# Fitting an antibody to a basic face of a RelE/ParE toxin

How do you grip a surface crowded with lysines and arginines? Their charged tips need partners to make up for the water they lose on binding, while their long stems and aromatic neighbours offer nonpolar contact. That is the problem posed by our target, a type II toxin-antitoxin system RelE/ParE family toxin from Chroococcales.

Target: MTYKVRLTAKANKVYSEADPILKKKIAKCLKLLQETPKNYPQIKALKGEFAGKYRFRVGDYRVIYTVDDSQSQVIVLLIEHRNQAYRQ

Starting antibody Fv: VH: EVQLEESGPELVRPGTSVKISCKASGYTFAIYAIGWVKQRPGHGFEWIGDIDPAIDSVTNNEKFRGKAILTADTSSSTAYMQLSSLTSEDSAVYFCAREDGSIDALDYWGQGTSVTVSS VL: DIVLTQAAFSNPVTLGASASISCRSSKSLLESDGDNYLYWYLQKPGQSPQLLIYQASNRFSGAPDRFSGSGSGTDFTLRISRVEAEDVGVYYCAQQYSYPVTFGGGTKLEIK

Predicted starting complex, target first:
Amino acid sequence: MTYKVRLTAKANKVYSEADPILKKKIAKCLKLLQETPKNYPQIKALKGEFAGKYRFRVGDYRVIYTVDDSQSQVIVLLIEHRNQAYRQ
Amino acid sequence: EVQLEESGPELVRPGTSVKISCKASGYTFAIYAIGWVKQRPGHGFEWIGDIDPAIDSVTNNEKFRGKAILTADTSSSTAYMQLSSLTSEDSAVYFCAREDGSIDALDYWGQGTSVTVSS
Amino acid sequence: DIVLTQAAFSNPVTLGASASISCRSSKSLLESDGDNYLYWYLQKPGQSPQLLIYQASNRFSGAPDRFSGSGSGTDFTLRISRVEAEDVGVYYCAQQYSYPVTFGGGTKLEIK
């Protein structure tokens, strides 16, 4: 099953402004999310105020997203540095 | 059974380079990260960095930038760390460890590689 | 960098007694995802480290049930009930809240 991956405006700004090395890493992450958005060693199901969301590790960055199985869709909410991830 | 087997002990001269291997078995190598950790008496453990072959990502501790180069060969299920411009400060035991990103832990460790830099 | 502070030695303990090992972090390790990114490792003499506790309080697969972790934020404790001779070694806390990953200085468990 293949998922459509979309980015919020906030996540897309980080992605589009990333240097080429980071952008390439994020692109590989997004490709993996199309195929296996829940079942991969670098994926964590989040708890607390982020319950119902997931995170994928991209080096020292975190990609935070939701999965809508009924529409086969992944929505990337945030892309942030690990030291500042999960902040509003 | 997850196992990480590191290459044998190294006795090397200052100013040279050494490359340590970490061969993985018992799991799918290409989808897990491998971390590297230095242990030296009186200095405890120091995290060097990690490599995630799935996304071609290397993260370095800034303290080791330029000292340690991390690579991986997915066809042989082996991670490598090359240490350059060796000094006595580099004499240590070096561990590789698998990183499970679902819990953010170094869960399975190699047996360690002793590197001794002597003139 | 986040500094983790441990005493170098535990109070000596008799076999079968309980021991506690403390770890204090220079910064809160509690993330908004609800987890404390604090880990406990045991390095037995001549061996590589083994993971005992992940995310402050969860036993890793294969860790004996007499090991337990507690604490949140900046103060964490590893408790060993019914200490056995094979528990001798150095216990390290580690954090993965932020990079670089850092380790405590280790606490040597002593049996009297």

Every structure and binding outcome here comes from computation, not measurement. Binder residues carry VH or VL and are numbered sequentially along each chain; unprefixed residues are the target's. Each trial modifies the incumbent, our best design so far.

## VH D52→V, VH A54→Y, VL S32→Y, VL D33→S

VH D52 grazes Q42 and R57, VH A54 rests on Y40, and VL S32 meets E49. VL D33 pairs with K44 and contacts L46, K47 and Y86. The variant's predicted interaction loses a great deal of strength against the incumbent. No reliable pose emerges, so we can only suspect lost charge pairing or added bulk.

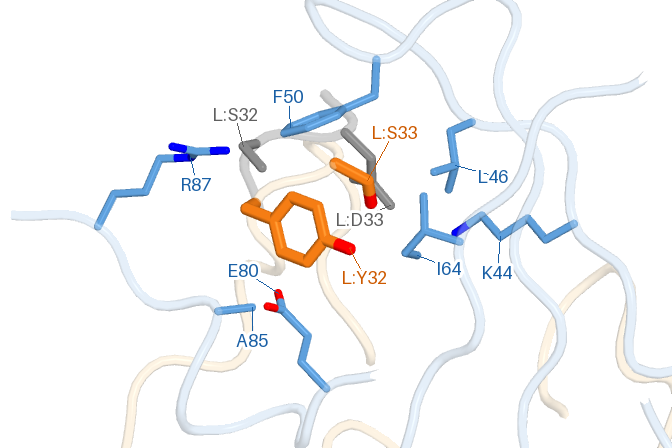
VL S32→Y and VL D33→S near K44, L46 and F50, with old side chains gray, new ones orange and target residues blue. Each close-up shows one of several predicted models, with close polar atoms joined by dashes; the description keeps to bonds found in a majority of the models.

## VH E99→M, VL E31→V, VL D35→Q, VL Y99→E

VH E99 forms a salt bridge with R57, as VL D35 does with K44 and K47. VL E31 touches Y86, and VL Y99 hydrogen-bonds to R57 and R82. These swaps are expected to lower affinity sharply. The model cannot place the variant with confidence; stripping established acids from a basic site is a plausible cause.

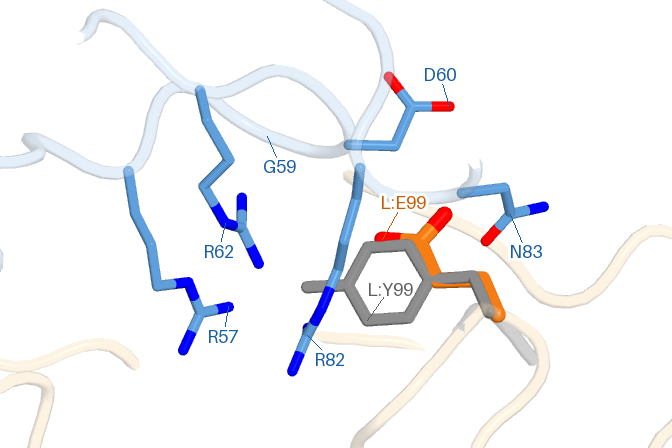
VL Y99→E, overlaid on the earlier pose, near R57, D60 and R82.

## VH I31→R, VL Q55→Y, VL S98→T, VL Y99→S

VH I31 lies against Y40 and P41, VL Q55 brushes K44, VL S98 touches N83, and VL Y99 sits among R57, D60 and R82. Following these swaps, the binder is predicted to bind more strongly, and becomes the incumbent.

VH R31 and VL T98 keep their predecessors' packing. VL Y55 now lies along K44 and hydrogen-bonds to it, while VL S99 trades the arginine hydrogen bonds for one to D60. Either new contact may help, but neither is tested alone.

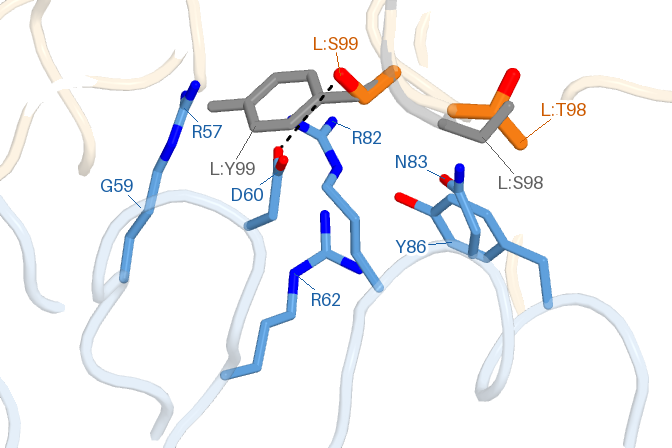
VL Y99→S and VL S98→T near D60, R82 and N83.

## VH R31→Y, VH D56→E, VH D100→I, VL D35→N

VH R31 covers Y40 and P41, VH D56 pairs with K28, VH D100 skims P41, and VL D35 bridges K44 and K47. One would expect this variant to bind far more weakly than the incumbent. VH Y31 still packs and VH E56 still reaches K28, but neutral VL N35 gives up its salt bridges, which makes it the leading suspect.

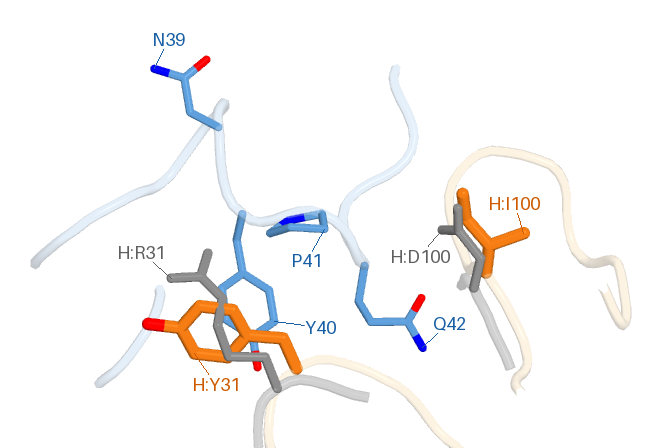
VH R31→Y and VH D100→I beside Y40, P41 and Q42.

## VH A30→Y, VH D100→V

Both positions are peripheral, with VH A30 just reaching Y40 and VH D100 just reaching P41. Predicted affinity after these swaps stands above the incumbent's, and we carry both forward.

The new side chains also make only glancing contact, so they do not directly explain the gain. The loops may settle differently: VH I55 gains C29, and VH G101 and VH S57 find hydrogen bonds to Q42 and G59, although VH D50 loses R57.

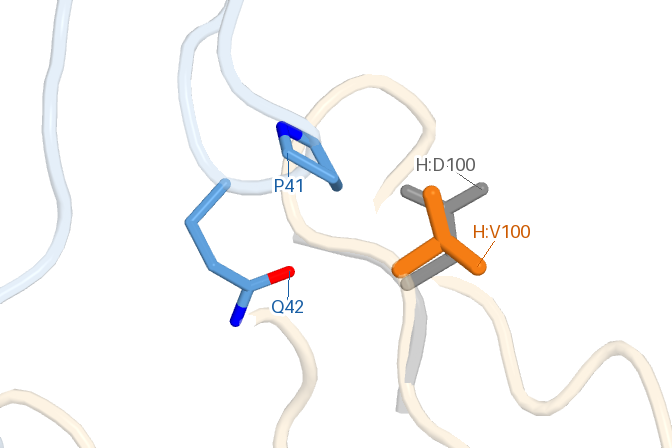
VH D100→V beside P41 and Q42.

## VH Y30→R, VH R31→K, VH D56→K, VL Y55→N

VH Y30 and VH R31 adjoin Y40, VH D56 pairs with K28, and VL Y55 holds K44. The modelled interaction loses much of its strength against the incumbent. VH K56 puts a positive charge where K28 had an acidic partner, and VL N55 scarcely reaches K44. Both losses probably outweigh a new backbone hydrogen bond between VH R30 and Y40.

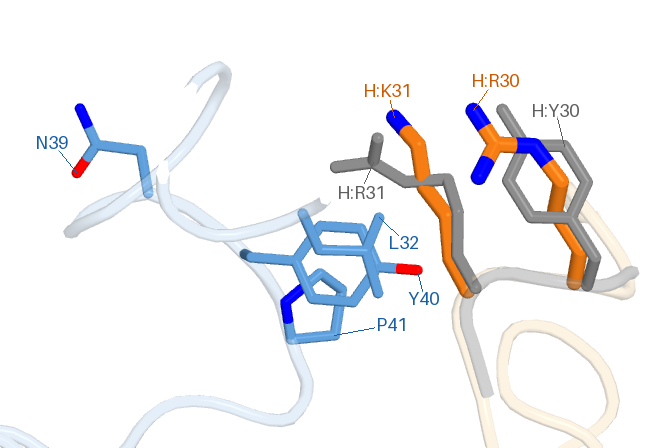
VH R31→K and VH Y30→R near N39, Y40 and P41.

## VH Y30→D, VL S32→V

VH Y30 grazes Y40, and VL S32 now nestles against F50 and Y86. These swaps are expected to leave affinity about intact, so the incumbent stays. VH D30 makes a backbone hydrogen bond with Y40, and VL V32 keeps the same aromatic neighbours. Both positions seem to allow some latitude.

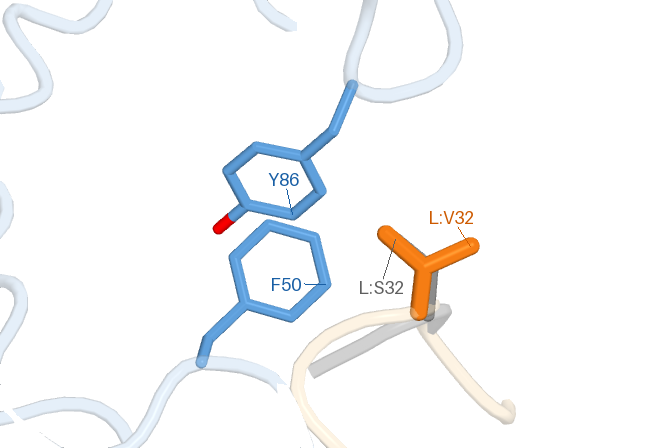
VL S32→V beside F50 and Y86.

## VH D104→Q, VL D33→S

VH D104 bridges R55 and R57, while VL D33 pairs with K44 and touches Y86. Following these swaps, the binder is predicted to bind much more weakly. There is no trustworthy pose, but both swaps remove a paired charge, suggesting that neutral polar groups cannot replace at least one of these acids.

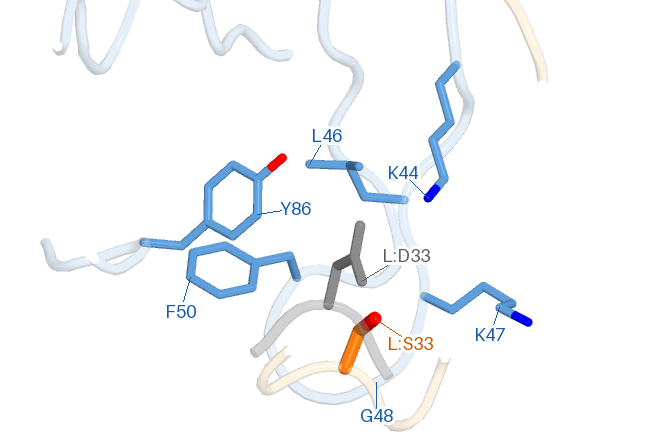
VL D33→S, overlaid on the earlier pose, near K44, L46 and Y86.

## VL G34→Y, VL Q96→N

VL G34 has no steady contact; VL Q96 hydrogen-bonds to R57 and, through backbone, to R82. One would expect this variant to bind more tightly, and it takes over as incumbent.

VL Y34 now packs against G48, whose lack of a side chain lets a ring approach closely. The shorter VL N96 releases R57 and adds a hydrogen bond to R82. Either change could supply the gain.

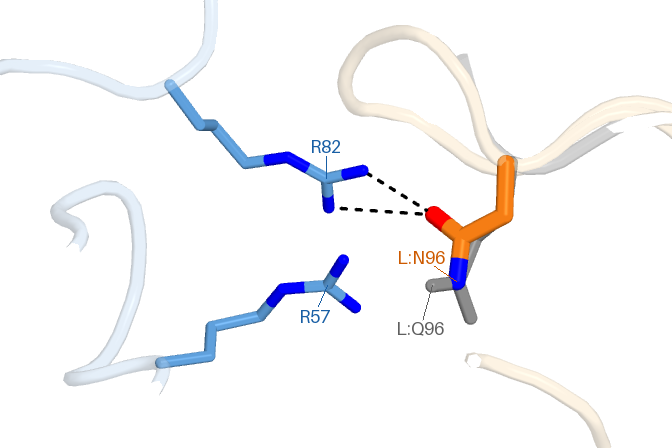
VL Q96→N with R57 and R82.

## VH R31→L, VL E31→D, VL N96→Q, VL S99→D

VH R31 rests on Y40 and P41, VL E31 pairs with R62, VL N96 bonds to R82, and VL S99 bonds to D60. Computed affinity after these swaps stands far below the incumbent's.

VH L31 and VL D31 preserve their contacts, but VL Q96 loses its hold on R82. VL D99 gains a salt bridge with R82 while sitting close to D60, so repulsion may offset that attraction.

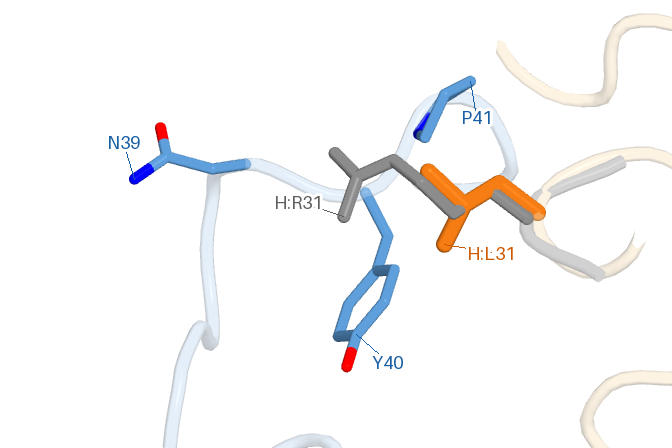
VH R31→L near N39, Y40 and P41.

## VH A33→M, VH S57→A, VH S102→T, VL S99→N

VH A33 brushes Q42, VH S57 touches K25 and bonds to the G59 backbone, VH S102 bonds to the P41 backbone, and VL S99 engages D60 and R82. The predicted interaction is much weaker than the incumbent's.

VH M33 gains packing on Q42 and R57, but VH A57 and VH T102 lose the serines' side-chain hydrogen bonds, and VL N99 slips off R82. VH I55 also leaves C29 and F56. Several small losses may add up.

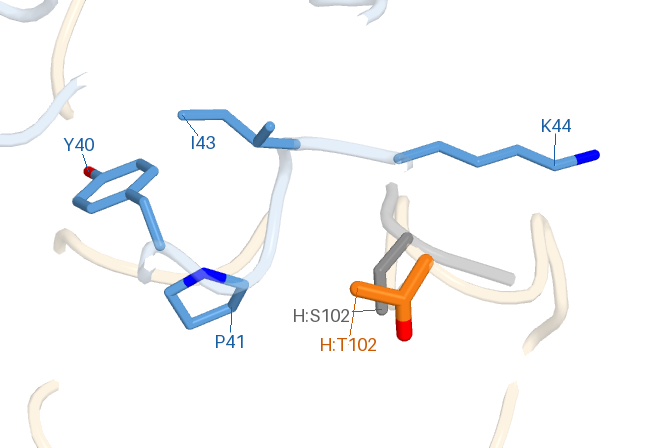
VH S102→T near Y40, P41 and I43.

## VH I55→Y, VH S57→D, VL S32→Y, VL D33→W

VH I55 fits among K28, C29, F56 and V58, with VH S57 against K25. VL S32 touches F50, and VL D33 pairs with K44. These swaps are expected to cut affinity severely. The pose is uncertain, though large rings could crowd these spots, and tryptophan cannot balance K44's charge.

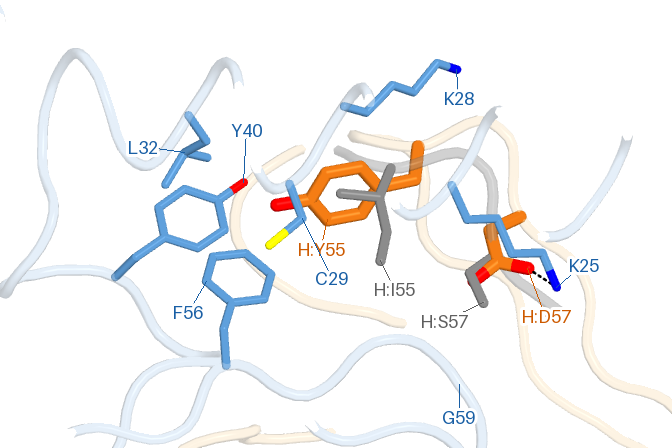
VH I55→Y and VH S57→D near K25, K28, C29 and F56.

## VH A33→I, VH G101→R

VH A33 skims Q42, and VH G101 makes backbone hydrogen bonds with Q42 and R55. Following these swaps, predicted binding is far weaker. VH I33 adds little contact. VH R101 keeps the hydrogen bonds but presses a positive charge against R57, the likelier problem.

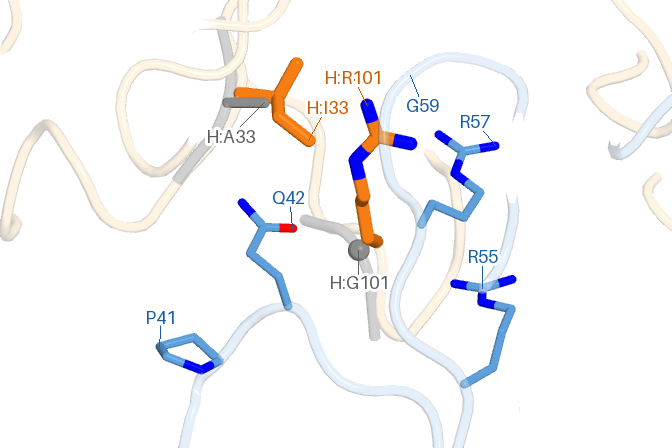
VH G101→R and VH A33→I near Q42, R55 and R57.

## VH G101→R, VH S102→R, VL Y55→I, VL S99→T

VH G101 and VH S102 fasten the loop to P41, Q42 and R55. VL Y55 bonds to K44, and VL S99 to D60. One would expect this variant to bind much less tightly than the incumbent. No dependable pose is found; added bulk and positive charge in a closely held loop may be responsible.

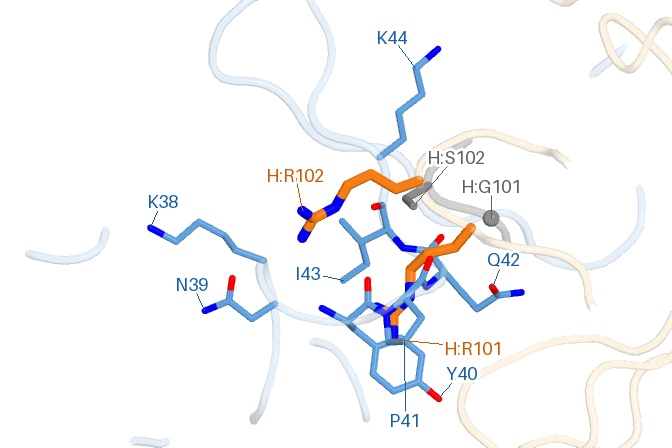
VH G101→R and VH S102→R, overlaid on the earlier pose, near P41, Q42 and K44.

## VH S57→W, VL S32→V

VH S57 touches K25 and bonds to G59, while VL S32 meets F50. Predicted affinity after these swaps stands far below the incumbent's.

VH W57 spreads across L22, K25, V58, G59 and Y61, yet the G59 hydrogen bond disappears and VH I55 loses C29 and F56. VL V32 shifts to Y86. Since that valine was tolerated earlier, the tryptophan probably does the damage by dislodging its neighbours.

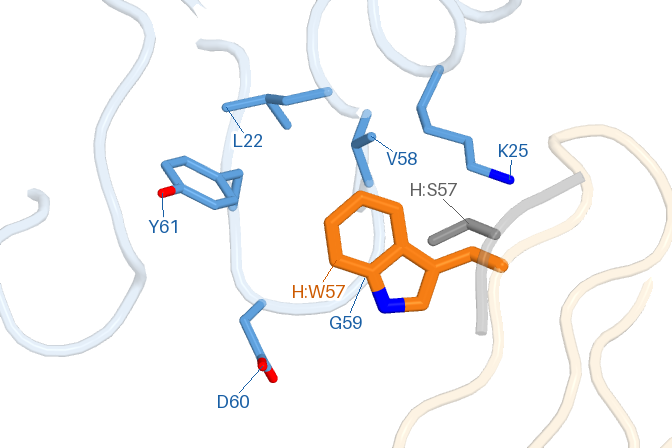
VH S57→W near L22, K25, G59 and Y61.

## VH Y32→F, VH D104→Q, VL N96→E, VL S99→Y

VH Y32 lies on P41, VH D104 bridges R55 and R57, VL N96 bonds to R82, and VL S99 to D60. The computed interaction loses greatly against the incumbent, and the pose is unresolved. Losing the acid at VH 104 is again a plausible cause, though never isolated.

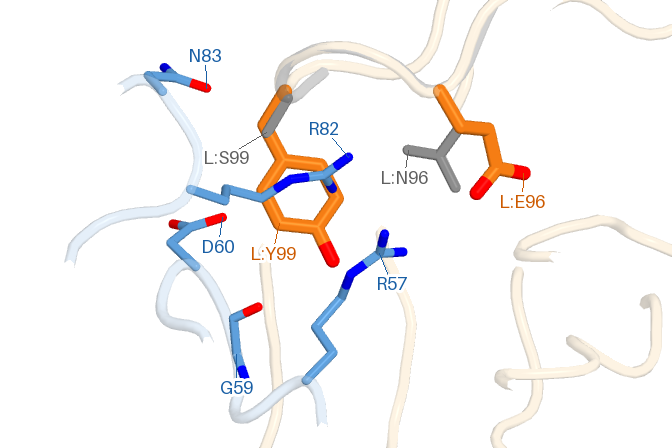
VL S99→Y and VL N96→E, overlaid on the earlier pose, near R57, D60 and R82.

## The resulting design

The best design carries VH A30→Y, VH I31→R and VH D100→V, with VL G34→Y, VL Q55→Y, VL Q96→N, VL S98→T and VL Y99→S. It is predicted to bind far better than the start, with a confidently modelled interface.

Its sequence: VH: EVQLEESGPELVRPGTSVKISCKASGYTFYRYAIGWVKQRPGHGFEWIGDIDPAIDSVTNNEKFRGKAILTADTSSSTAYMQLSSLTSEDSAVYFCAREVGSIDALDYWGQGTSVTVSS VL: DIVLTQAAFSNPVTLGASASISCRSSKSLLESDYDNYLYWYLQKPGQSPQLLIYYASNRFSGAPDRFSGSGSGTDFTLRISRVEAEDVGVYYCAQNYTSPVTFGGGTKLEIK

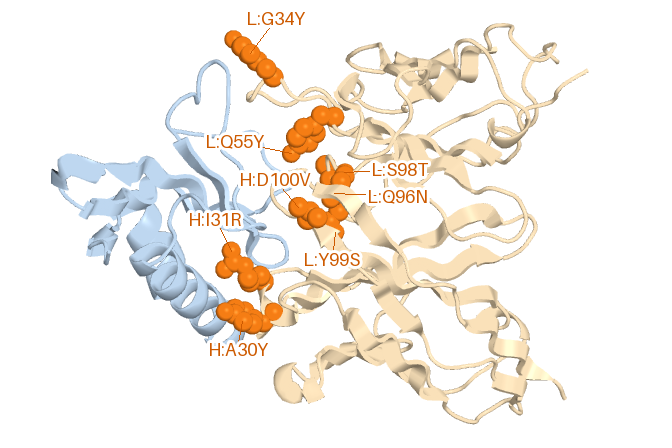
The whole complex, with the target pale blue, the binder pale orange and side chains that differ from the start as orange spheres.

## What this target wants

The predictions favor acids placed against the target's basic residues: VH D56 at K28, VH E99 and VH D104 around R55 and R57, VL E31 at R62, and VL D33 and VL D35 around K44 and K47.

Around these they favor VH I55 against C29, F56 and V58, and tyrosines at VL 34 and VL 55 against G48 and K44. Small hydrogen-bonding residues suit the close approaches: VH S57 at G59, VH G101 and VH S102 near P41 and Q42, VL N96 at R82, and VL S99 at D60.

They disfavor neutralizing paired acids, adding positive charge beside K28 or R57, placing an acid beside D60, and putting bulk at VH 57 or VH 101. Because the swaps come in groups, each single-position preference remains an inference.